Researcher: Which surface does this nanobody cover on fibrillarin, the rRNA 2'-O-methyltransferase of Thermogymnomonas acidicola?

Target: MPVYGETFRRSGSRLMREWVARRSKLATAILKGFRGLPAGLGEMLYLGASTGTTVSHLSDIYPRSRIFAVEVALEPFSRLLRLAERRSNIYPVLDDASFPERYSFFLEAPDLIYQDISQRNQVQIFMWNADHFDSVREAIFILKATSINSREKPQRVLERAITEFEGSGWKVLNVIDLSPNARNNYLMHLRR

Starting binder: DVQLVESGGGLVQAGGSLGLSCAASGTIGNIYREGWYRQAPGKQREMVATSFNGKIKIYADSAKGRFTISRDNAKNTVYLQMNSLKPEDTAVYYCNYVIYEGYYDFEDYWGQGTQVTVSS

A model of the two together, with the target as the first chain:
Amino acid sequence: MPVYGETFRRSGSRLMREWVARRSKLATAILKGFRGLPAGLGEMLYLGASTGTTVSHLSDIYPRSRIFAVEVALEPFSRLLRLAERRSNIYPVLDDASFPERYSFFLEAPDLIYQDISQRNQVQIFMWNADHFDSVREAIFILKATSINSREKPQRVLERAITEFEGSGWKVLNVIDLSPNARNNYLMHLRR
Amino acid sequence: DVQLVESGGGLVQAGGSLGLSCAASGTIGNIYREGWYRQAPGKQREMVATSFNGKIKIYADSAKGRFTISRDNAKNTVYLQMNSLKPEDTAVYYCNYVIYEGYYDFEDYWGQGTQVTVSS
């Protein structure tokens, strides 16, 4: 069943959903050589789930993992809820990622944070969640440079973010430019 | 195990240029991230230049416009070209690789360092 206008592709006897890179930043990154999806997960904390485009593919990849999909906006959340009704491993959470204490009781011990939010303080929001969920050793962070500072060159914003992550005990293993599909956005692979 | 060997350090007068290289021994996987760091006496190690997949290159403010990081994939060697050198650039320079070894295996390697001394 399509989720966001994607097509299906048959591979042998299996019907497979095709990722549309224009609609998923993670798909864009994978096409550009991203290799940071672990072989297995218990729990994923997904911050900024929106309508669930990327979450739907993660649900397919990790069918036995619990994906806690946090979204603050009601309109995209309603679509996320409909997706979760059909996908038992998606746990939608209507809340603000700035306040991890409000939703932490749903999770046991997340293995990975995936963050794709547009707020100016997105790096700080990540740090609050990472500090709260000390089980997390891996993260996939979508840096939205223009959302942080529209007056600066995106590369300068990226440089400061790298310094901030590495000064806080996170190693930046990789950075992938998501242009042109997501201009001024970077996927950052973090490990501690 | 992979070993990283820096070379090209030495003594140079202010305003001069120096090229550092960092060769990896043995067969290695894909270099995911390469970088140059330095440590002056009494100071903490600091990033000078970092490159992701040879495409995104990040420089410390002190290095911008003067230093260039590059890679020769055929030789598994990373270079730092340093121009317009200043006495403040005097430090031990270290290379660092993050290498993807396959099967979600990422390994972090450091060289032993090479001394760069810039005289006034």

Modeller: It covers the target's strand residues K171 to D177, the neighbouring helix from Q155 to E166, and the loop from R35 to P38. Numbering is sequential along each chain, not an antibody scheme. Every structure and binding effect here is computed rather than measured.

Researcher: Does F52L weaken the interaction with the target?

Modeller: Yes, it is predicted to weaken it greatly. In CDR2, F52 rests against target I162, V172, N174 and V175, a largely hydrophobic patch. With leucine no reliable pose emerges, perhaps because it cannot cover the patch as the ring does.

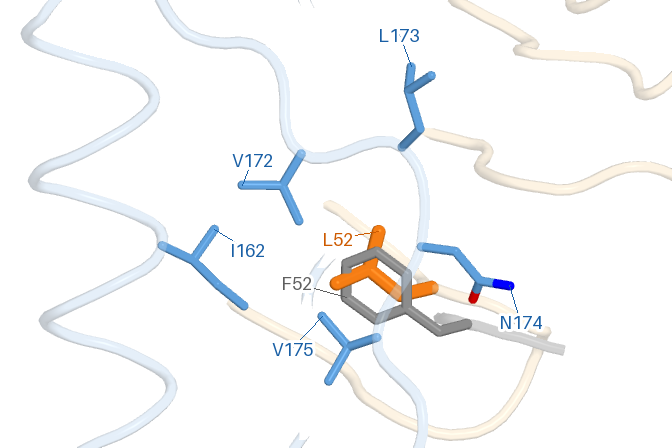
F52L beside target I162 and V172 to V175, with the old side chain gray, the new one orange and target residues blue. Dashes in these pictures mark polar contacts in a single prediction; the discussion ignores those that don't recur across predictions.

Researcher: What would you expect N53I+I58N to do to binding?

Modeller: Probably weaken it severely. Binder N53 hydrogen-bonds to target N174, and I58 lies against target E159 and I162. The mutant has no dependable pose. Each mutation swaps polar and nonpolar character, so either could be responsible.

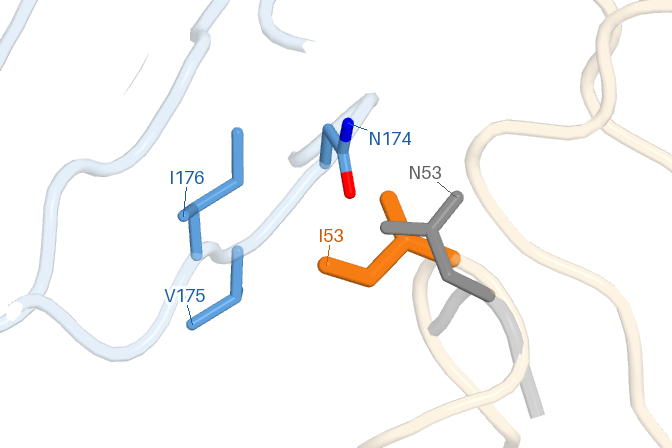
N53I, laid onto the parent's pose, near target N174, V175 and I176.

Researcher: Could F106N weaken the interaction?

Modeller: Unlikely; it should stay similar. In CDR3, F106 touches target R35 and H189, whereas asparagine meets target R191. The ring seems dispensable, but without a gain the parent sequence stays.

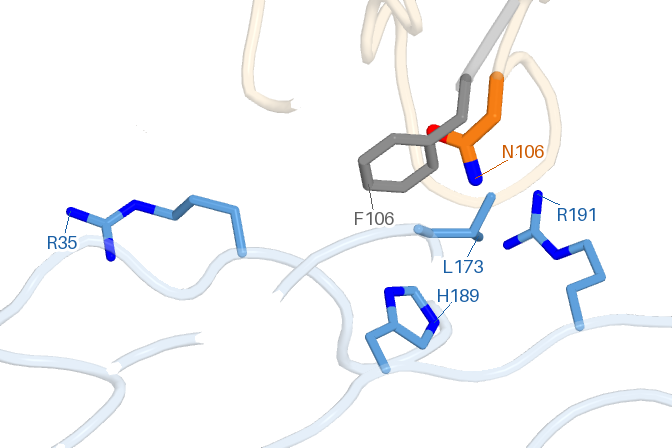
F106N among target R35, L173, H189 and R191.

Researcher: What happens to binding in the Y32H+F106Y mutant?

Modeller: It likely stays put. In CDR1, histidine keeps Y32's hydrogen bond to target N174 but loses its contacts with L173 and the R35 backbone. Binder Y106 lies against target L173 and R191 instead of R35 and H189. Neither mutation is kept.

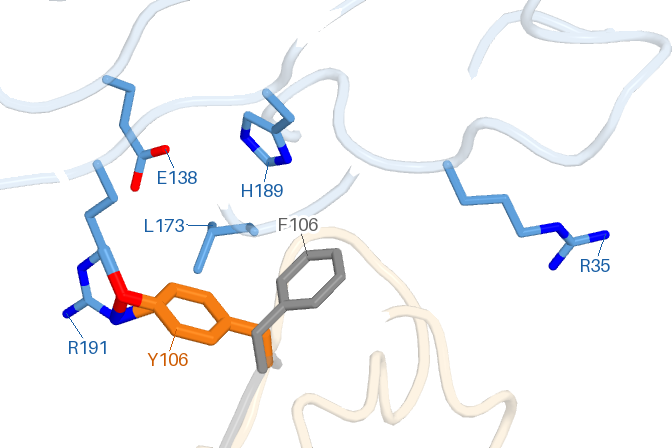
F106Y among target R35, E138, L173, H189 and R191.

Researcher: What's the likely effect of F52R?

Modeller: Likely a large loss in binding. The ring's contacts give way to no credible pose, plausibly because a charge is costly to bury against target I162, V172 and V175.

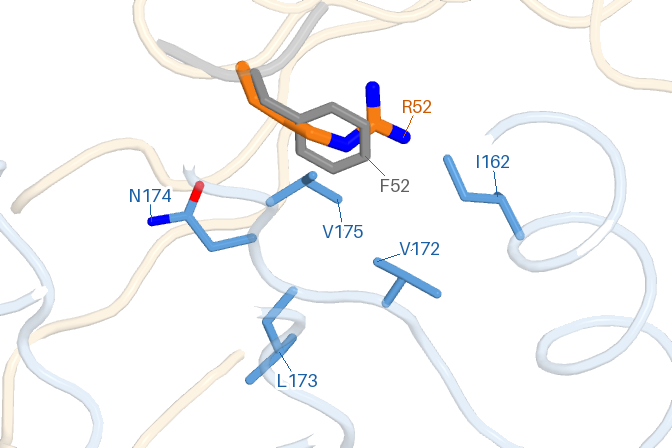
F52R, laid onto the parent's pose, beside target I162 and V172 to V175.

Researcher: Summarise the binding consequence of I56Y.

Modeller: Much reduced binding, as predicted. In CDR2, I56 fits against target V175, I176, D177 and Y186. Tyrosine keeps only V175 of these and reaches L158, suggesting that the ring is too bulky for isoleucine's niche. New contacts from binder Y32 and R33 do not compensate.

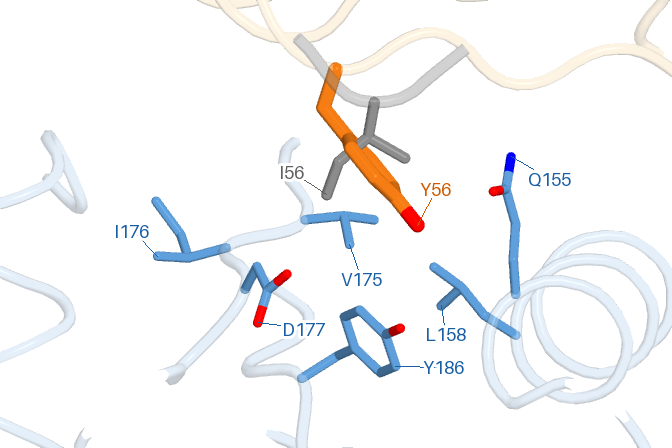
I56Y near target L158, V175, I176, D177 and Y186.

Researcher: Does Y32H+Y104M weaken the interaction?

Modeller: No, the modelled interaction is essentially unaffected. Binder H32 again holds target N174. In CDR3, methionine loses Y104's hydrogen bonds to target E138 and the G36 backbone but still covers L37 and P38, so nonpolar contact may suffice there. The parent sequence is unchanged.

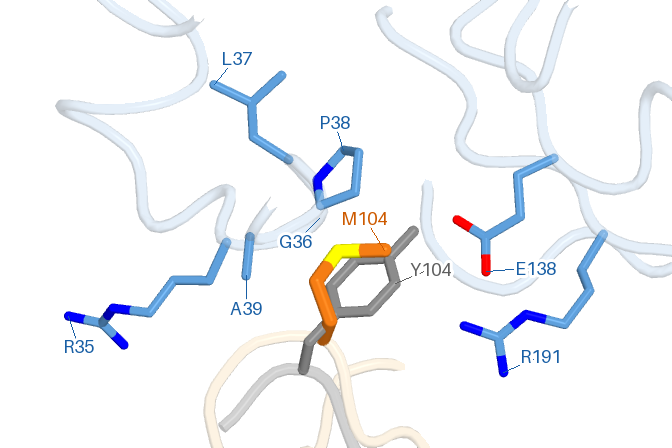
Y104M beside target G36, L37, P38 and E138.

Researcher: What would you expect Y32I to do to binding?

Modeller: Probably strengthen it. Isoleucine simply leans on target N174, giving up tyrosine's contact with L173 and its hydrogen bonds to N174 and the R35 backbone. Meanwhile the binder's framework Y37 gains hydrogen bonds to target E166 and K171, so the smaller side chain may let the nanobody settle better. Y32I joins the parent sequence.

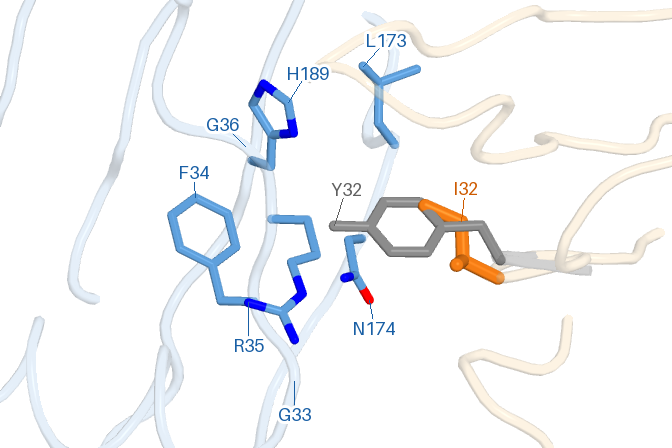
Y32I near target R35, L173, N174 and H189.

Researcher: Could I58Y+D108G weaken the interaction?

Modeller: Yes, it likely weakens it. Glycine removes binder D108's salt bridge to target K171. Tyrosine at 58 gains a hydrogen bond to target T163 but loses Q155 and L158, and binder Y37 lets go of target E166. The lost salt bridge is a plausible cause, though neither mutation is isolated.

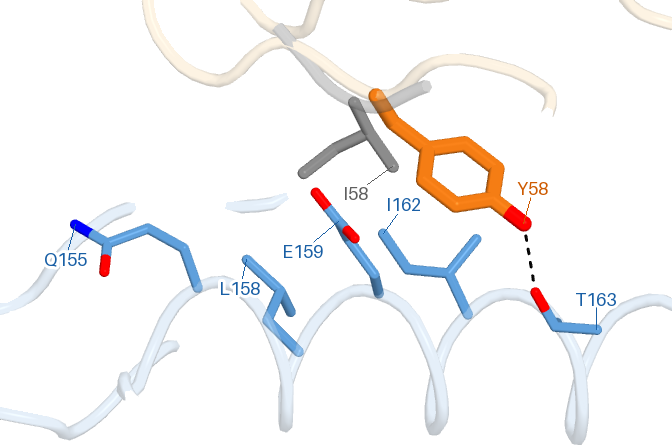
I58Y against target Q155, L158, E159, I162 and T163.

Researcher: What happens to binding in the Y100D mutant?

Modeller: It likely stays where it is. In CDR3, Y100 lies against target R35, and aspartate makes that contact a salt bridge. Binder Y104 gains a hydrogen bond to target E138 while Y37 loses one to target K171. These changes may cancel, and Y100 stays.

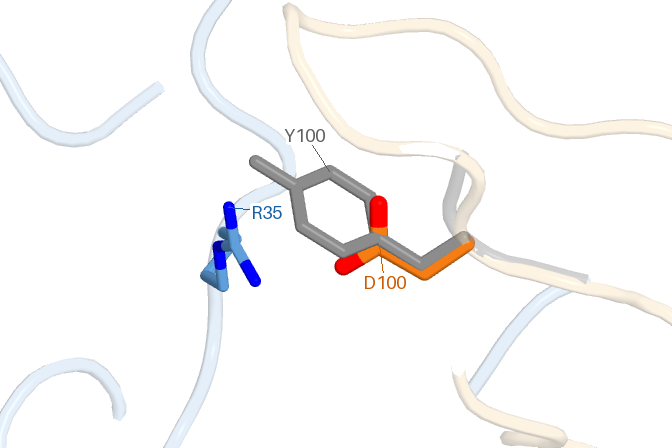
Y100D beside target R35.

Researcher: What's the likely effect of F52K+V98I?

Modeller: Likely a steep loss in binding, with no trustworthy pose. Lysine brings a charge to the hydrophobic patch under F52, as arginine does. But isoleucine could also crowd the spot where V98, in CDR3, meets target L173.

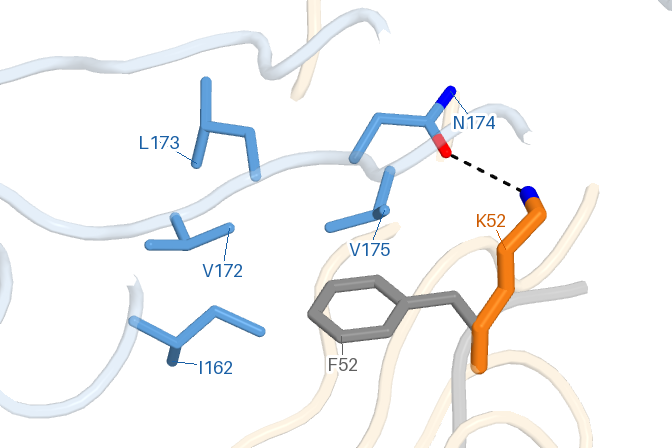
F52K beside target I162 and V172 to V175.

Researcher: Summarise the binding consequence of F52N+I58V.

Modeller: Enhanced binding is predicted. Asparagine gives up the ring's contacts with target I162 and V172 but hydrogen-bonds to N174 and the V175 backbone, as a small neutral amide can along a strand. Valine keeps target L158, E159 and I162 while releasing Q155. Elsewhere, binder R33 loses its salt bridge to target E166, and binder N53 its hydrogen bond to N174. This mutant alone cannot show which mutation helps; both enter the parent sequence.

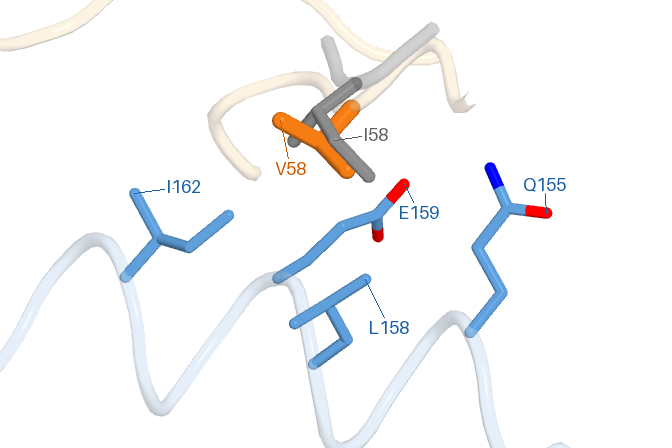
I58V against target Q155, L158, E159 and I162.

Researcher: Does Y104F weaken the interaction?

Modeller: No, the predicted interaction is about the same. Without its hydroxyl, the ring moves from target L37 and P38 to target V3, Y4 and A39. This part of CDR3 appears to have alternative resting places of similar value. Y104 stays.

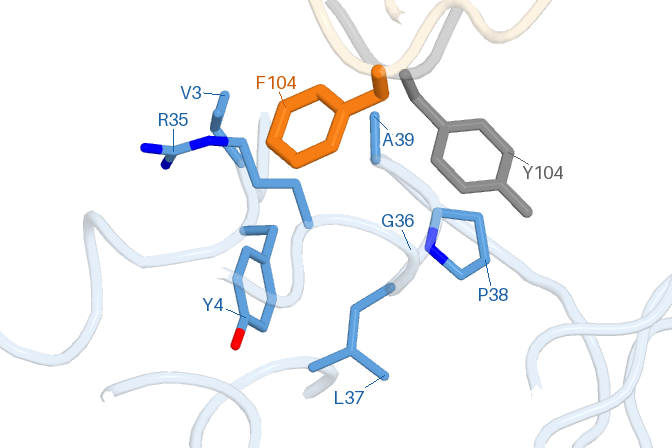
Y104F among target V3, Y4, L37, P38 and A39.

Researcher: What would you expect V98Y to do to binding?

Modeller: Probably weaken it sharply. Binder V98 sits against target L173, and with tyrosine no convincing pose remains. The likely reason is too little room for a large ring.

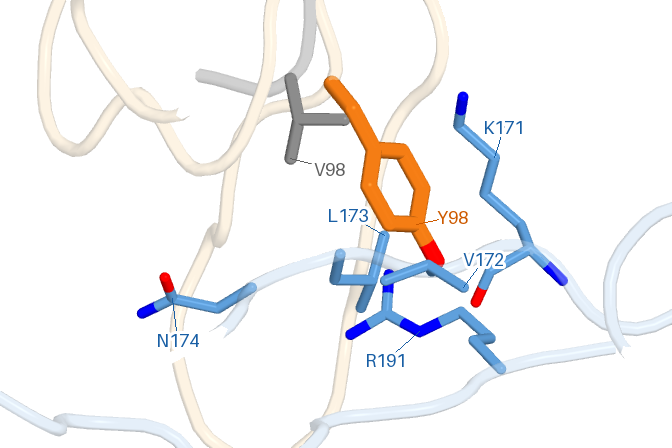
V98Y, laid onto the parent's pose, near target K171 to N174 and R191.

Researcher: Could I32D weaken the interaction?

Modeller: Yes, it likely weakens it a great deal. Isoleucine's contact with target N174 is replaced by a salt bridge to the target's own K32, and the binder shifts. Binder R33 loses target L173 and N174, and N52 loses its hydrogen bond to N174. The new charge pair seems to draw the binder off the strand.

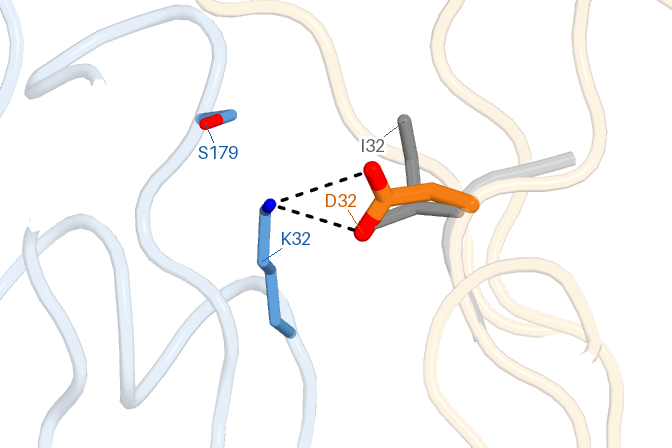
I32D near target K32 and S179, with the parent binder laid onto the new pose.

Researcher: What happens to binding in the N52F mutant?

Modeller: It likely goes up. The restored ring trades asparagine's hydrogen bonds for broad contact with target I162 and V172 through V175, and binder R33 regains its salt bridge to target E166. With V58 held constant, phenylalanine is favored over asparagine, which points to I58V as the source of the earlier paired gain. N52F is kept.

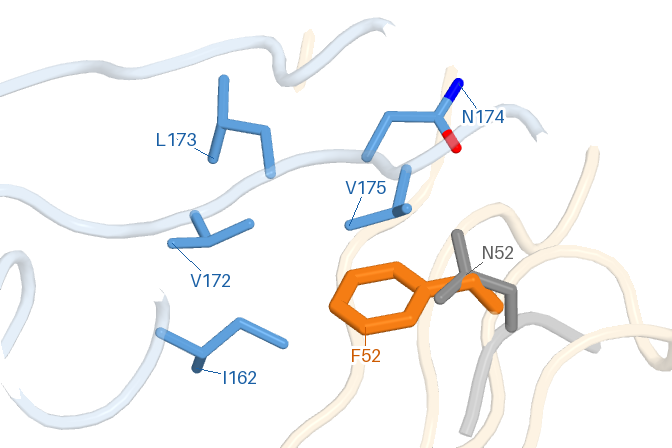
N52F beside target I162 and V172 to V175.

Researcher: Which design comes out best overall?

Modeller: The starting nanobody with Y32I+I58V, which is predicted to bind far better than the start and has a confidently modelled interface.

Final binder: DVQLVESGGGLVQAGGSLGLSCAASGTIGNIIREGWYRQAPGKQREMVATSFNGKIKVYADSAKGRFTISRDNAKNTVYLQMNSLKPEDTAVYYCNYVIYEGYYDFEDYWGQGTQVTVSS

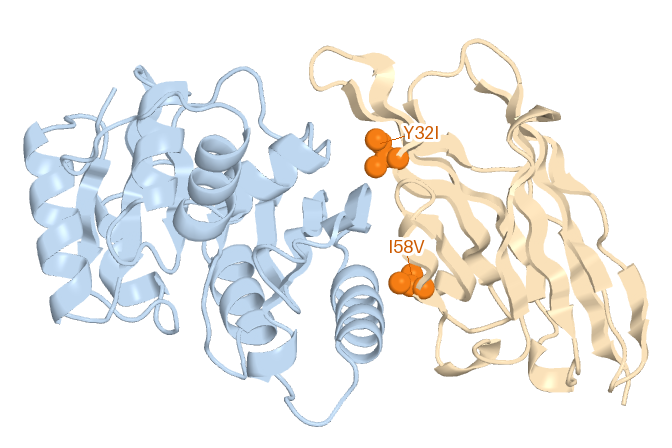
The final complex, with the target pale blue, the binder pale orange and the side chains from Y32I+I58V as orange spheres.

Researcher: What does this target want from a binder?

Modeller: The predictions favor phenylalanine at binder position 52, over the hydrophobic patch between the target's helix and strand. Asparagine is a workable but poorer substitute there. Around it they favor compact, branched, nonpolar side chains: I32 on target N174, I56 by V175 and Y186, V58 on the helix, and V98 on L173. Polar contacts surround these in the final model, with binder R33 and Y37 meeting target E166, N53 meeting target N174, and D108 meeting target K171, though none is tested alone. Binder positions 100, 104 and 106 tolerate the replacements tried, without gain.

The predictions argue against leucine or a positive charge at 52, a negative charge at 32, and bulky tyrosine at 56 or 98. On this surface, they reward a close fit more than an added salt bridge.